# Reading an antibody interface on a Chthonomonas ferredoxin subunit

The target is a Chthonomonas sequence, possibly a single domain, classed among the ferredoxin subunits of nitrite reductase and ring-hydroxylating dioxygenases: MQWRRVAVAQMADLLPGRGLTVSLNEERECTLFLHEGRCYAVGSLCPHQNAPLCNGYLEEGEILVCRRHGFRFSLQTGECLTIGGYGIPTYPVEIEEASGTIFVSFLDDLS

The starting binder is an antibody Fv: VH: QVQLKQSGPGLVQPSQSLSITCTVSGFSLTDVHVHWVRQSPGKGLEWLGVIDDDGSTNYNTPFTSRLSINKDNSKSQVFFKMNSLQSNDTAIYYCARVAIDSYSVMRYWGQGTLVTVSA VL: DILLTQSPVILSVSPGERVSFSCRASQSIGNNLHWYQQRTNGSPRLLIKYASTLADGIPSRFSGSGSGTDFTLSINSVESEDIADYYCQQGYDGTLTFGAGTKLELK

The two are predicted to dock like this:
């Protein structure tokens, strides 16, 4: 396993409150959300029955809500606020201010 | 090498059941979702359902009463069963692999299984 | 269900020509739209994921664009090996649907 830092999108590609799913590599993905000027990268699936999170919506307090059953997750920590023991992964995000390029870091499973 | 190999073609009588085994190699079934899709002249490509990494299933609404997908992680096998087949169920049936953190991107496909339902 | 409408049904081209395939969704699906190639007697082959990301191993002459409801797959210079059927597929709401396909053939 090796840390990788990948350019995934431009800040201009993000629409506030809407998910943008991006590739990390040929097997890995995450979903970006823009909330109050800050970009977050989280896992793309709700752990409850693997509902896609790209169509989720944001609530005040940096909360992502899955549309299938209303499960609520912190964008900062990935913790499920609805039921204990659930969570989604979060990924470090860096913005290159001069270009607006969004970078995401993840642990890559190299063969 | 990532591979999905399906059990061979079948001739099924009306009202009988279809069983297809998808045997996978090059990855663990606990790390992926496996979808089933069929392709017929009448309806084209049609999603049937999925079995997730944890064994949970989701079936397309028209098939919920007659479709059952199961797996055995230790044998690297996914089992597709559909009951009460009729002539319009004649199709090529595929299993397809999706990575654990994705839901809908079918990167790897089985070779397909032609199923013919006789009149 | 989210309906995907592909047009045209058939594209006839000469080698070296640019070609574009259209897929229109019955509601907004963001970027959750994937493109597949299927050659005669073959399984579907992923070309483009999430509207515009080229799948690994796919030639750079393929490209995808669009978001919301209108999506396009393009081949900038058709080769004989590109003769196949092309399908779009969505996964926005956890139910997967496919378009009816566009056949690419040689003139």
């Amino acid at each position: 396993m090796q840390w990788r830092r990948v350019a995934v999108a431009q800040m201009a590609d993000l629409l506030p409150g809407r998910g943008l799913t991006v590739s990390l590599n040929e097997e890995r993905e995450c979903t970006l959300f823009l909330h109050e000027g800050r970009c977050y990268a989280v896992g793309s699936l709700c752990p409850h029955q693997n509902a896609p999170l790209c169509n989720g919506y944001l609530e005040e307090g940096e909360i992502l809500v899955c549309r299938r059953h209303g499960f609520r997750f912190s964008l900062q920590t990935g913790e499920c606020l609805t039921i204990g023991g659930y969570g989604i992964p979060t990924y470090p995000v860096e913005i290159e201010e001069a270009s607006g390029t969004i970078f995401v870091s993840f642990l890559d499973d190299l063969s | 090498q990532v591979q999905l190999k399906q059990s061979g073609p079948g001739l099924v009588q009306p009202s009988q059941s279809l069983s297809i085994t998808c045997t996978v190699s090059g990855f663990s079934l606990t790390d992926v979702h496996v979808h089933w899709v069929r392709q017929s002249p009448g309806k084209g490509l049609e999603w049937l359902g999925v079995i997730d990494d944890d064994g949970s299933t989701n079936y397309n609404t028209p098939f919920t009463s007659r479709l059952s997908i199961n797996k055995d992680n230790s044998k690297s096998q996914v089992f597709f069963k559909m009951n009460s087949l009729q002539s319009n169920d004649t199709a090529i049936y595929y299993c397809a692999r999706v990575a654990i953190d994705s839901y809908s991107v079918m990167r790897y496909w089985g070779q397909g299984t032609l199923v013919t339902v006789s009149a | 269900d989210i309906l995907l409408t592909q047009s045209p049904v058939i594209l006839s081209v000469s080698p070296g020509e640019r070609v574009s395939f259209s897929c229109r969704a019955s509601q907004s699906i963001g970027n959750n739209l994937h493109w597949y190639q299927q050659r005669t007697n073959g399984s579907p082959r992923l070309l483009i994921k999430y509207a515009s990301t080229l799948a690994d191993g796919i030639p750079s002459r393929f490209s995808g664009s669009g978001s919301g409801t209108d999506f396009t797959l393009s081949i900038n210079s058709v080769e004989s090996e590109d003769i196949a059927d092309y399908y779009c597929q969505q996964g926005y709401d956890g139910t997967l649907t496919f378009g009816a396909g566009t056949k690419l053939e040689l003139k």

The site includes a stretch from Leu15 to Ser23, a charged run of Glu26, Glu27, Arg28 and Glu29, and loops bearing Leu45, Asn50, Pro52, Cys54, Asn55 and Arg68. Target residues have no prefix, while binder residues take H: or L: for the heavy or light chain. Numbering is sequential along each chain.

Every structure and binding verdict here comes from computation, with no experiment behind it. Each variant is built on and compared with the current lead, which changes only when a variant improves on it.

## Arg68 and the charged run

L:Gly94, in CDR-L3, only grazes Pro52 and Arg68. Does L:G94E improve binding? Yes, predicted binding improves, and this variant becomes the current lead. The glutamate rests against both residues and forms a salt bridge with Arg68, probably exploiting a charge that glycine has no side chain to reach.

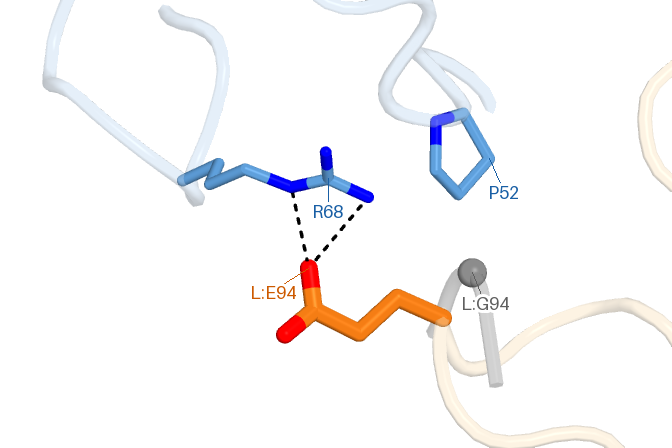
L:G94E beside Pro52 and Arg68, with the old side chain gray, the new one orange and target residues blue. Only one of the repeated predictions is pictured each time, with dashes for its possible hydrogen bonds; the discussion ignores those that don't recur across predictions.

H:Asp101, in CDR-H3, lies against Arg28 and forms a salt bridge with it. Is the H:D101K variant a better binder? No, it is predicted to be far poorer. No reliable pose emerges, but a likely cause is that lysine turns attraction to Arg28 into repulsion.

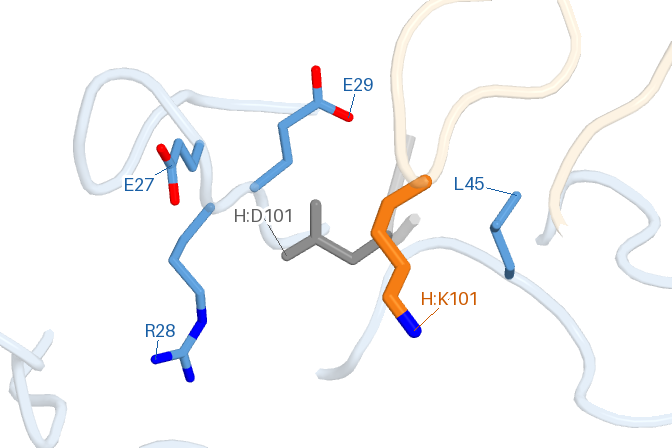
H:D101K with Glu27, Arg28, Glu29 and Leu45.

While H:Asp101 pairs with Arg28, L:Ser28 brushes Arg18, and L:Asp56 contacts the like-charged Glu26. Are H:D101N, L:S28K and L:D56N together better, worse or equivalent? Much worse, by prediction. L:Lys28 leans on Arg18 and L:Asn56 hydrogen-bonds to Glu26, but H:Asn101 makes only glancing contacts. The lost Arg28 salt bridge is a plausible cause, though this variant does not isolate it.

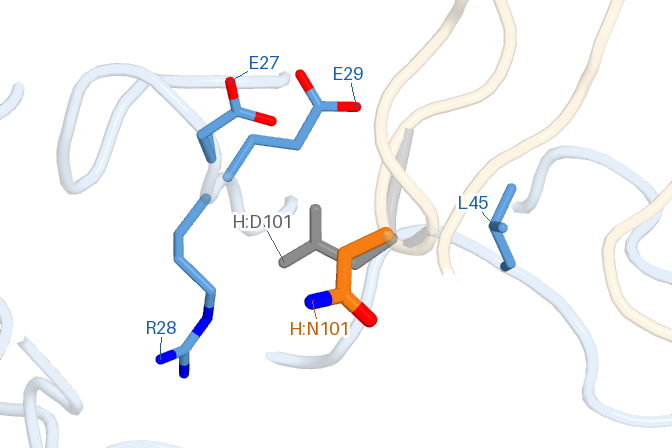
H:D101N with Glu27, Arg28, Glu29 and Leu45.

L:Tyr50, in CDR-L2, covers Thr21 and Glu29 and hydrogen-bonds to the latter. Does L:Y50D improve binding? No, computed binding declines. Aspartate still touches Thr21, and L:Asn32 gains contacts with Thr21 and Cys54. However, a negative charge now replaces a hydrogen-bond donor beside Glu29, which probably outweighs those gains.

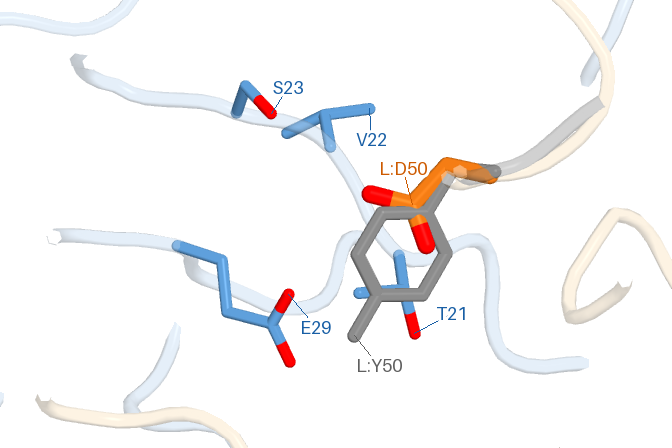
L:Y50D with Thr21, Val22, Ser23 and Glu29.

## Glu27 and the loop from Asn50 to Asn55

H:Arg97 forms a salt bridge with Glu27, L:Gly30 skims Leu15, and L:Tyr92 rests on Cys54 and Asn55, its backbone hydrogen-bonding to Asn55. Do H:R97Y, L:G30R and L:Y92M make a better binder? No, the prediction is a far poorer one. The complex cannot be placed with confidence, so its contacts are unknown. Removing Glu27's charged partner is one possible explanation.

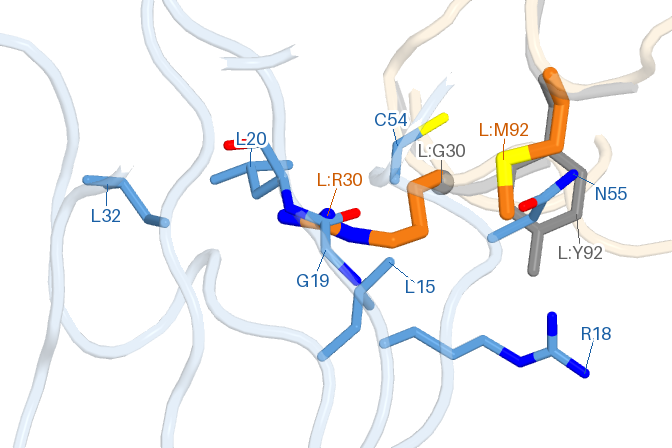
L:Y92M and L:G30R laid onto the lead's pose, near Leu15, Arg18, Cys54 and Asn55.

H:Asp52, in CDR-H2, hydrogen-bonds to Asn50, H:Val105 just reaches Glu29, and L:Tyr92 sits against Cys54 and Asn55. How would you rate H:D52F, H:V105I and L:Y92F together? They give a worse predicted binder. H:Ile105 and L:Phe92 preserve the earlier contacts, whereas H:Phe52 touches Asn50 without the hydrogen bond. That loss is the visible suspect, although any of the edits could contribute.

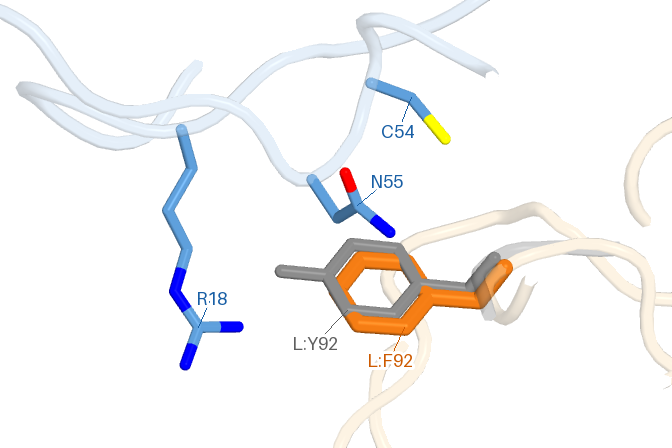
L:Y92F with Arg18, Cys54 and Asn55.

Stay with H:Asp52, nestled against Asn50 and bonded to it. Does H:D52T improve binding? No, modelled binding is on a par, and aspartate stays. Threonine keeps both the packing and the hydrogen bond, suggesting that Asn50 needs a polar partner but not necessarily a charged one.

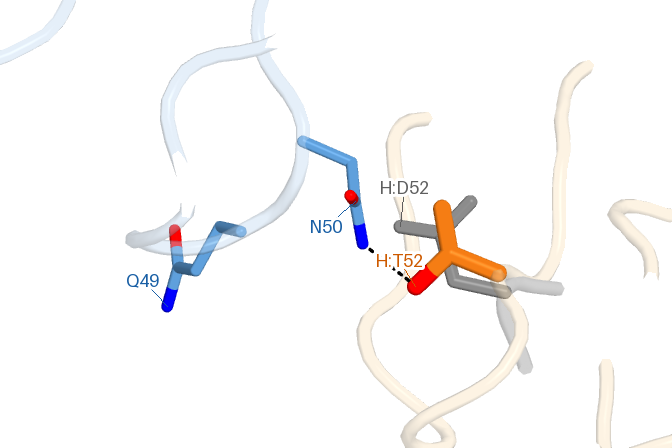
H:D52T with Gln49 and Asn50.

Return to H:Arg97, paired with Glu27 at the base of CDR-H3. Is H:R97M a better binder? No, it is computed to be much poorer, with no dependable pose. Methionine is long and flexible but uncharged, so this single edit points to the salt bridge as an anchor.

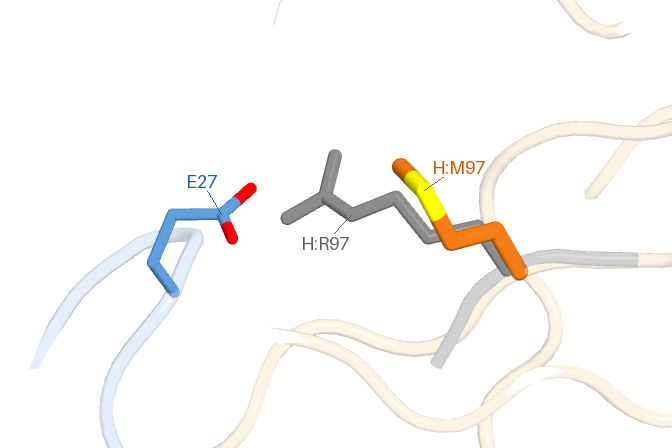
H:R97M laid onto the lead's pose, beside Glu27.

## Around Arg18 and Pro52

L:Gly30, in CDR-L1, has only a faint contact with Leu15. Is L:G30N better, worse or equivalent? It is a better binder by prediction, and becomes the current lead. Asparagine settles against Arg18 and hydrogen-bonds to it and to the Gly19 backbone. An amide both donates and accepts hydrogen bonds, which seems to suit this loop, even though H:Asp101 now sits near the like-charged Glu29.

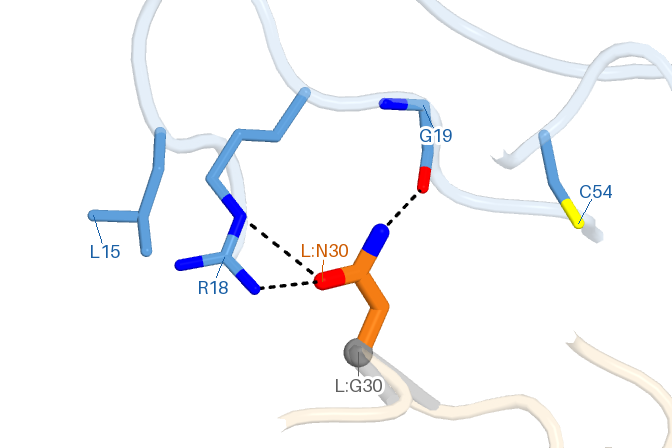
L:G30N with Leu15, Arg18, Gly19 and Cys54.

In this lead, H:Tyr103 lies on Leu45 and Pro52, L:Ser28 hydrogen-bonds to Arg18, and L:Asn32 hardly reaches Thr21 and Cys54. Do H:Y103F, L:S28H and L:N32Q improve binding? Yes, predicted binding improves greatly, and all three edits are carried forward.

H:Phe103 keeps the same nonpolar partners. L:His28 retains the Arg18 bond and adds packing, while the longer L:Gln32 hydrogen-bonds to Thr21 and presses on Cys54. L:Asn30 gains contact with Leu15 and a bond to the Cys54 backbone, as L:Tyr92 releases Cys54. A closer CDR-L1 fit may explain the gain, but no single edit can claim it.

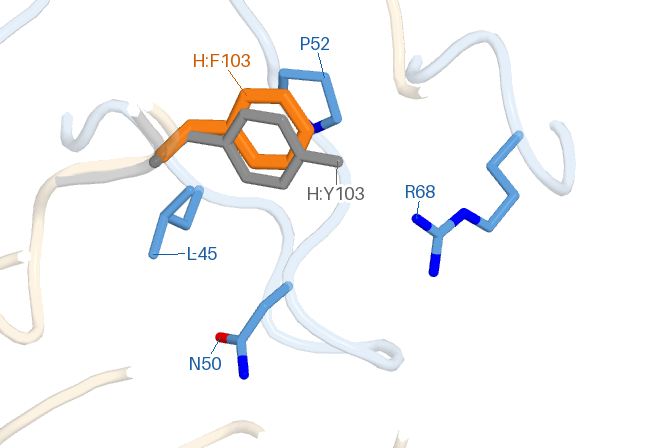
H:Y103F with Leu45, Asn50, Pro52 and Arg68.

L:Tyr50 covers Thr21 and Glu29, L:Gly91 grazes Cys54, and L:Glu94 touches Pro52 while pairing with Arg68. Do L:Y50N, L:G91M and L:E94Q make a better binder? No, it is expected to be far poorer. L:Asn50 still bonds to Glu29 but no longer packs against it, L:Met91 merely brushes Pro52, and L:Gln94 trades the salt bridge for a hydrogen bond. L:Asn30 also loses packing against Leu15 and Arg18. Together, these losses apparently exceed new contacts at Asn25 and Glu27.

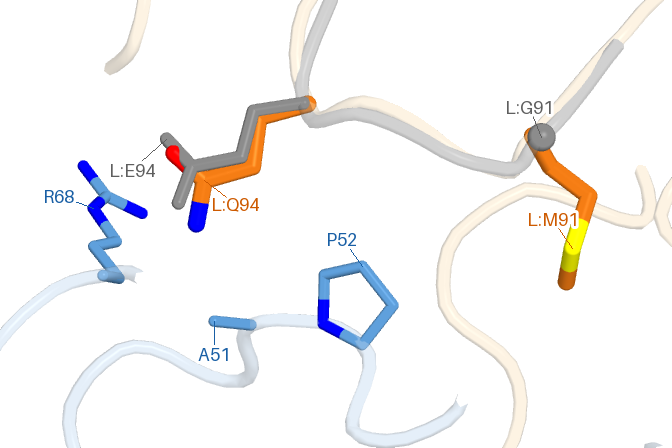
L:E94Q and L:G91M with Ala51, Pro52 and Arg68.

## CDR-H2 and the Thr21 strand

H:Asp54 has no consistent partner on the target. Is H:D54Y better, worse or equivalent? Predicted binding is about equivalent, so the edit is not kept. The tyrosine only skims Asn50, and H:Asp52 loses its packing there. The added ring seems to find little useful surface.

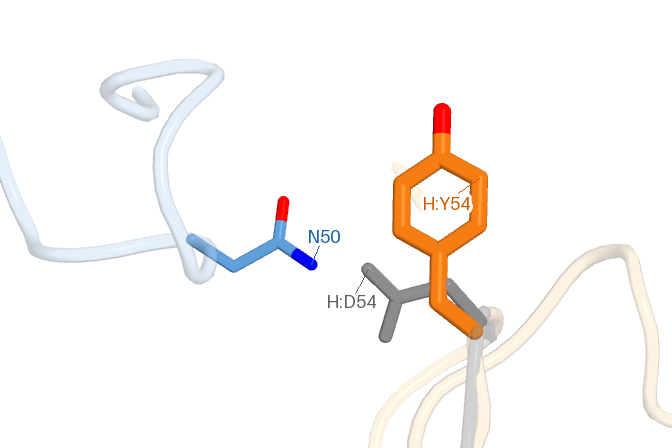
H:D54Y beside Asn50.

In the current lead, H:Asp52 still touches and hydrogen-bonds to Asn50. Does H:D52S improve binding? No, modelled binding declines. Serine loses the bond and scarcely meets Asn50. Since threonine holds both contacts in an earlier lead, a hydroxyl alone seems insufficient; threonine's methyl group may help position it.

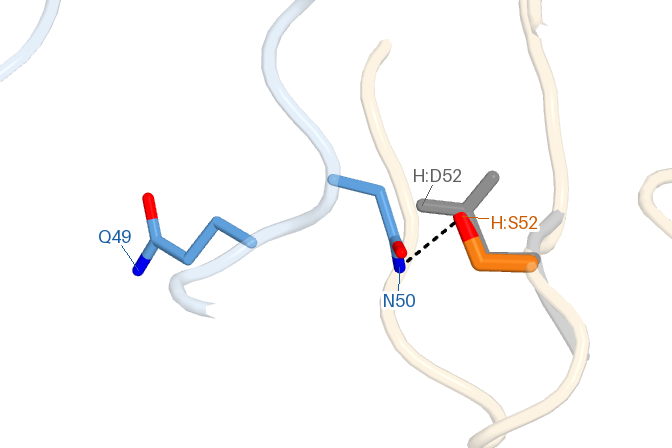
H:D52S with Gln49 and Asn50.

L:Asn31 leans on Leu20 and hydrogen-bonds to the Thr21 backbone. Is L:N31M a better binder? No, it is predicted to be poorer. Methionine keeps the Leu20 contact but loses the bond, and neighbouring L:Asn30 lets go of Leu15 and Arg18. Contacts gained elsewhere do not compensate, perhaps because the backbone bond aligns CDR-L1.

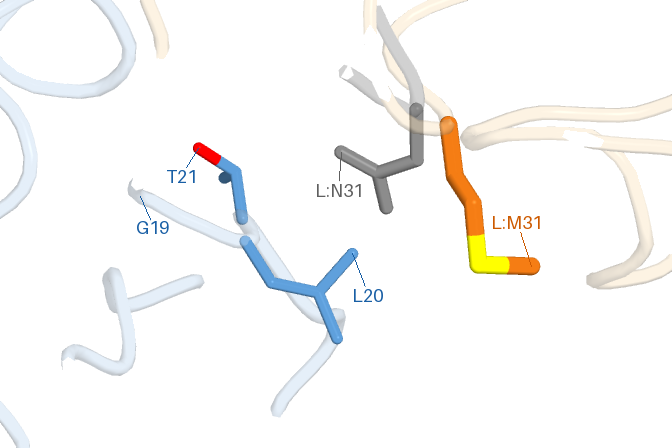
L:N31M with Gly19, Leu20 and Thr21.

H:Asn58 brushes Arg68, L:Tyr50 engages Thr21 and Glu29, and L:Tyr92 holds Asn55. How would you rate H:N58Y, L:Y50S and L:Y92M together? Computed binding is far worse. H:Tyr58 finds no stable contact, and L:Met92 preserves the Asn55 interactions. Small L:Ser50 loses Glu29 and hardly reaches Thr21, while the salt bridge from H:Arg107 to Glu26 disappears. These losses probably matter, but the edits' shares cannot be separated.

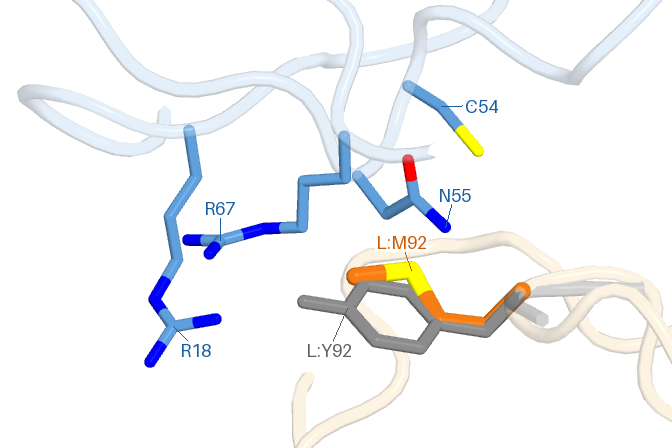
L:Y92M with Arg18, Cys54, Asn55 and Arg67.

## CDR-H3 at Leu45 and Pro52

H:Phe103 rests on Leu45 and Pro52. Does H:F103E improve binding? No, predicted binding falls sharply. Glutamate keeps both contacts, adds Ser44 and bonds through its backbone to Glu29. Yet it brings a charge onto a nonpolar patch, close to Glu29's own negative charge, which likely costs more than the contacts return.

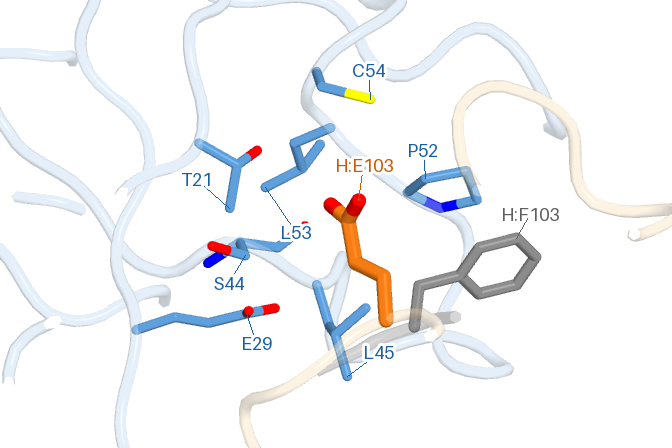
H:F103E with nearby residues including Glu29, Ser44, Leu45 and Pro52.

With H:Phe103 on that patch, H:Tyr108 grazes Glu27, and L:Gln32 bonds to Thr21 and touches Cys54. Do H:F103V, H:Y108R and L:Q32M make a better binder? No, a poorer one is predicted. H:Val103 still reaches the patch, H:Arg108 finds no lasting partner, and L:Met32 touches Thr21 and Cys54 without the hydrogen bond. The lost ring or the lost bond could be responsible.

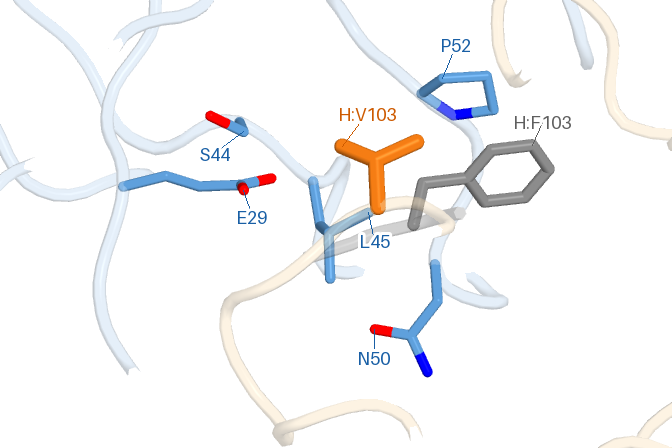
H:F103V with Glu29, Ser44, Leu45, Asn50 and Pro52.

H:His33 lightly meets Leu45 and Asn50, H:Ile100 skims Leu45, and H:Phe103 covers Leu45 and Pro52. Are H:H33N, H:I100L and H:F103V together better, worse or equivalent? The modelled binder is much worse. H:Asn33 bonds to Asn50, H:Leu100 gains packing and backbone bonds with Glu27, and H:Val103 keeps the patch, while L:Asn30 loses Leu15. These contacts do not explain so large a drop.

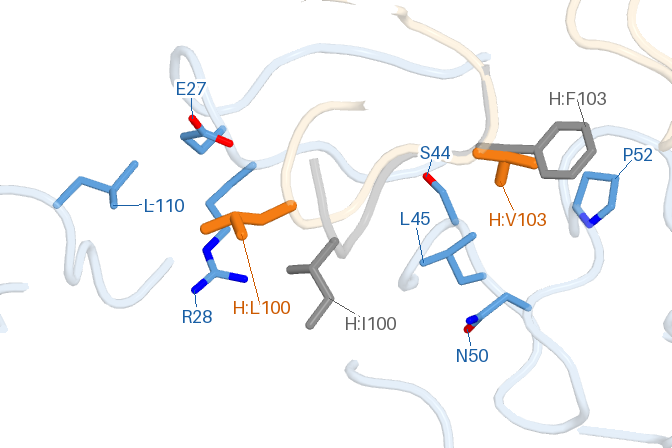
H:F103V and H:I100L with nearby residues including Glu27, Arg28, Leu45 and Pro52.

## The whole interface

The best design carries H:Y103F, L:S28H, L:G30N, L:N32Q and L:G94E. It has a confidently modelled interface and is predicted to bind far better than the starting Fv.

Its sequence is: VH: QVQLKQSGPGLVQPSQSLSITCTVSGFSLTDVHVHWVRQSPGKGLEWLGVIDDDGSTNYNTPFTSRLSINKDNSKSQVFFKMNSLQSNDTAIYYCARVAIDSFSVMRYWGQGTLVTVSA VL: DILLTQSPVILSVSPGERVSFSCRASQHINNQLHWYQQRTNGSPRLLIKYASTLADGIPSRFSGSGSGTDFTLSINSVESEDIADYYCQQGYDETLTFGAGTKLELK

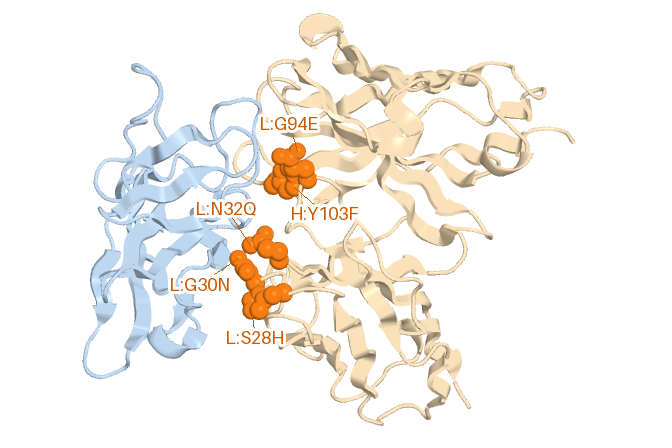
The final complex, with the target pale blue, the binder pale orange and the changed side chains as orange spheres.

What, then, does this target want? The predictions favor opposite charges at its charged residues: H:Arg97 for Glu27, H:Asp101 for Arg28 and L:Glu94 for Arg68, each supported by a single edit. H:Arg107 also pairs with Glu26, though it is never edited.

They favor aromatic rings at L:Tyr50, whose hydroxyl can serve Glu29, and at H:Phe103, over Leu45 and Pro52. Along CDR-L1, they favor hydrogen-bonding amides at L:Asn30 and L:Asn31, with L:His28 and L:Gln32 supported only in combination. Opposite the target's Asn50, H:Asp52 and a threonine replacement do about equally well.

The predictions argue against removing or reversing the paired charges, putting acids in place of L:Tyr50 or H:Phe103, and giving up the hydrogen bonds of H:Asp52 or L:Asn31. Added contacts alone do not guarantee better predicted binding, so ask of each side chain whether its chemistry suits the surface it meets.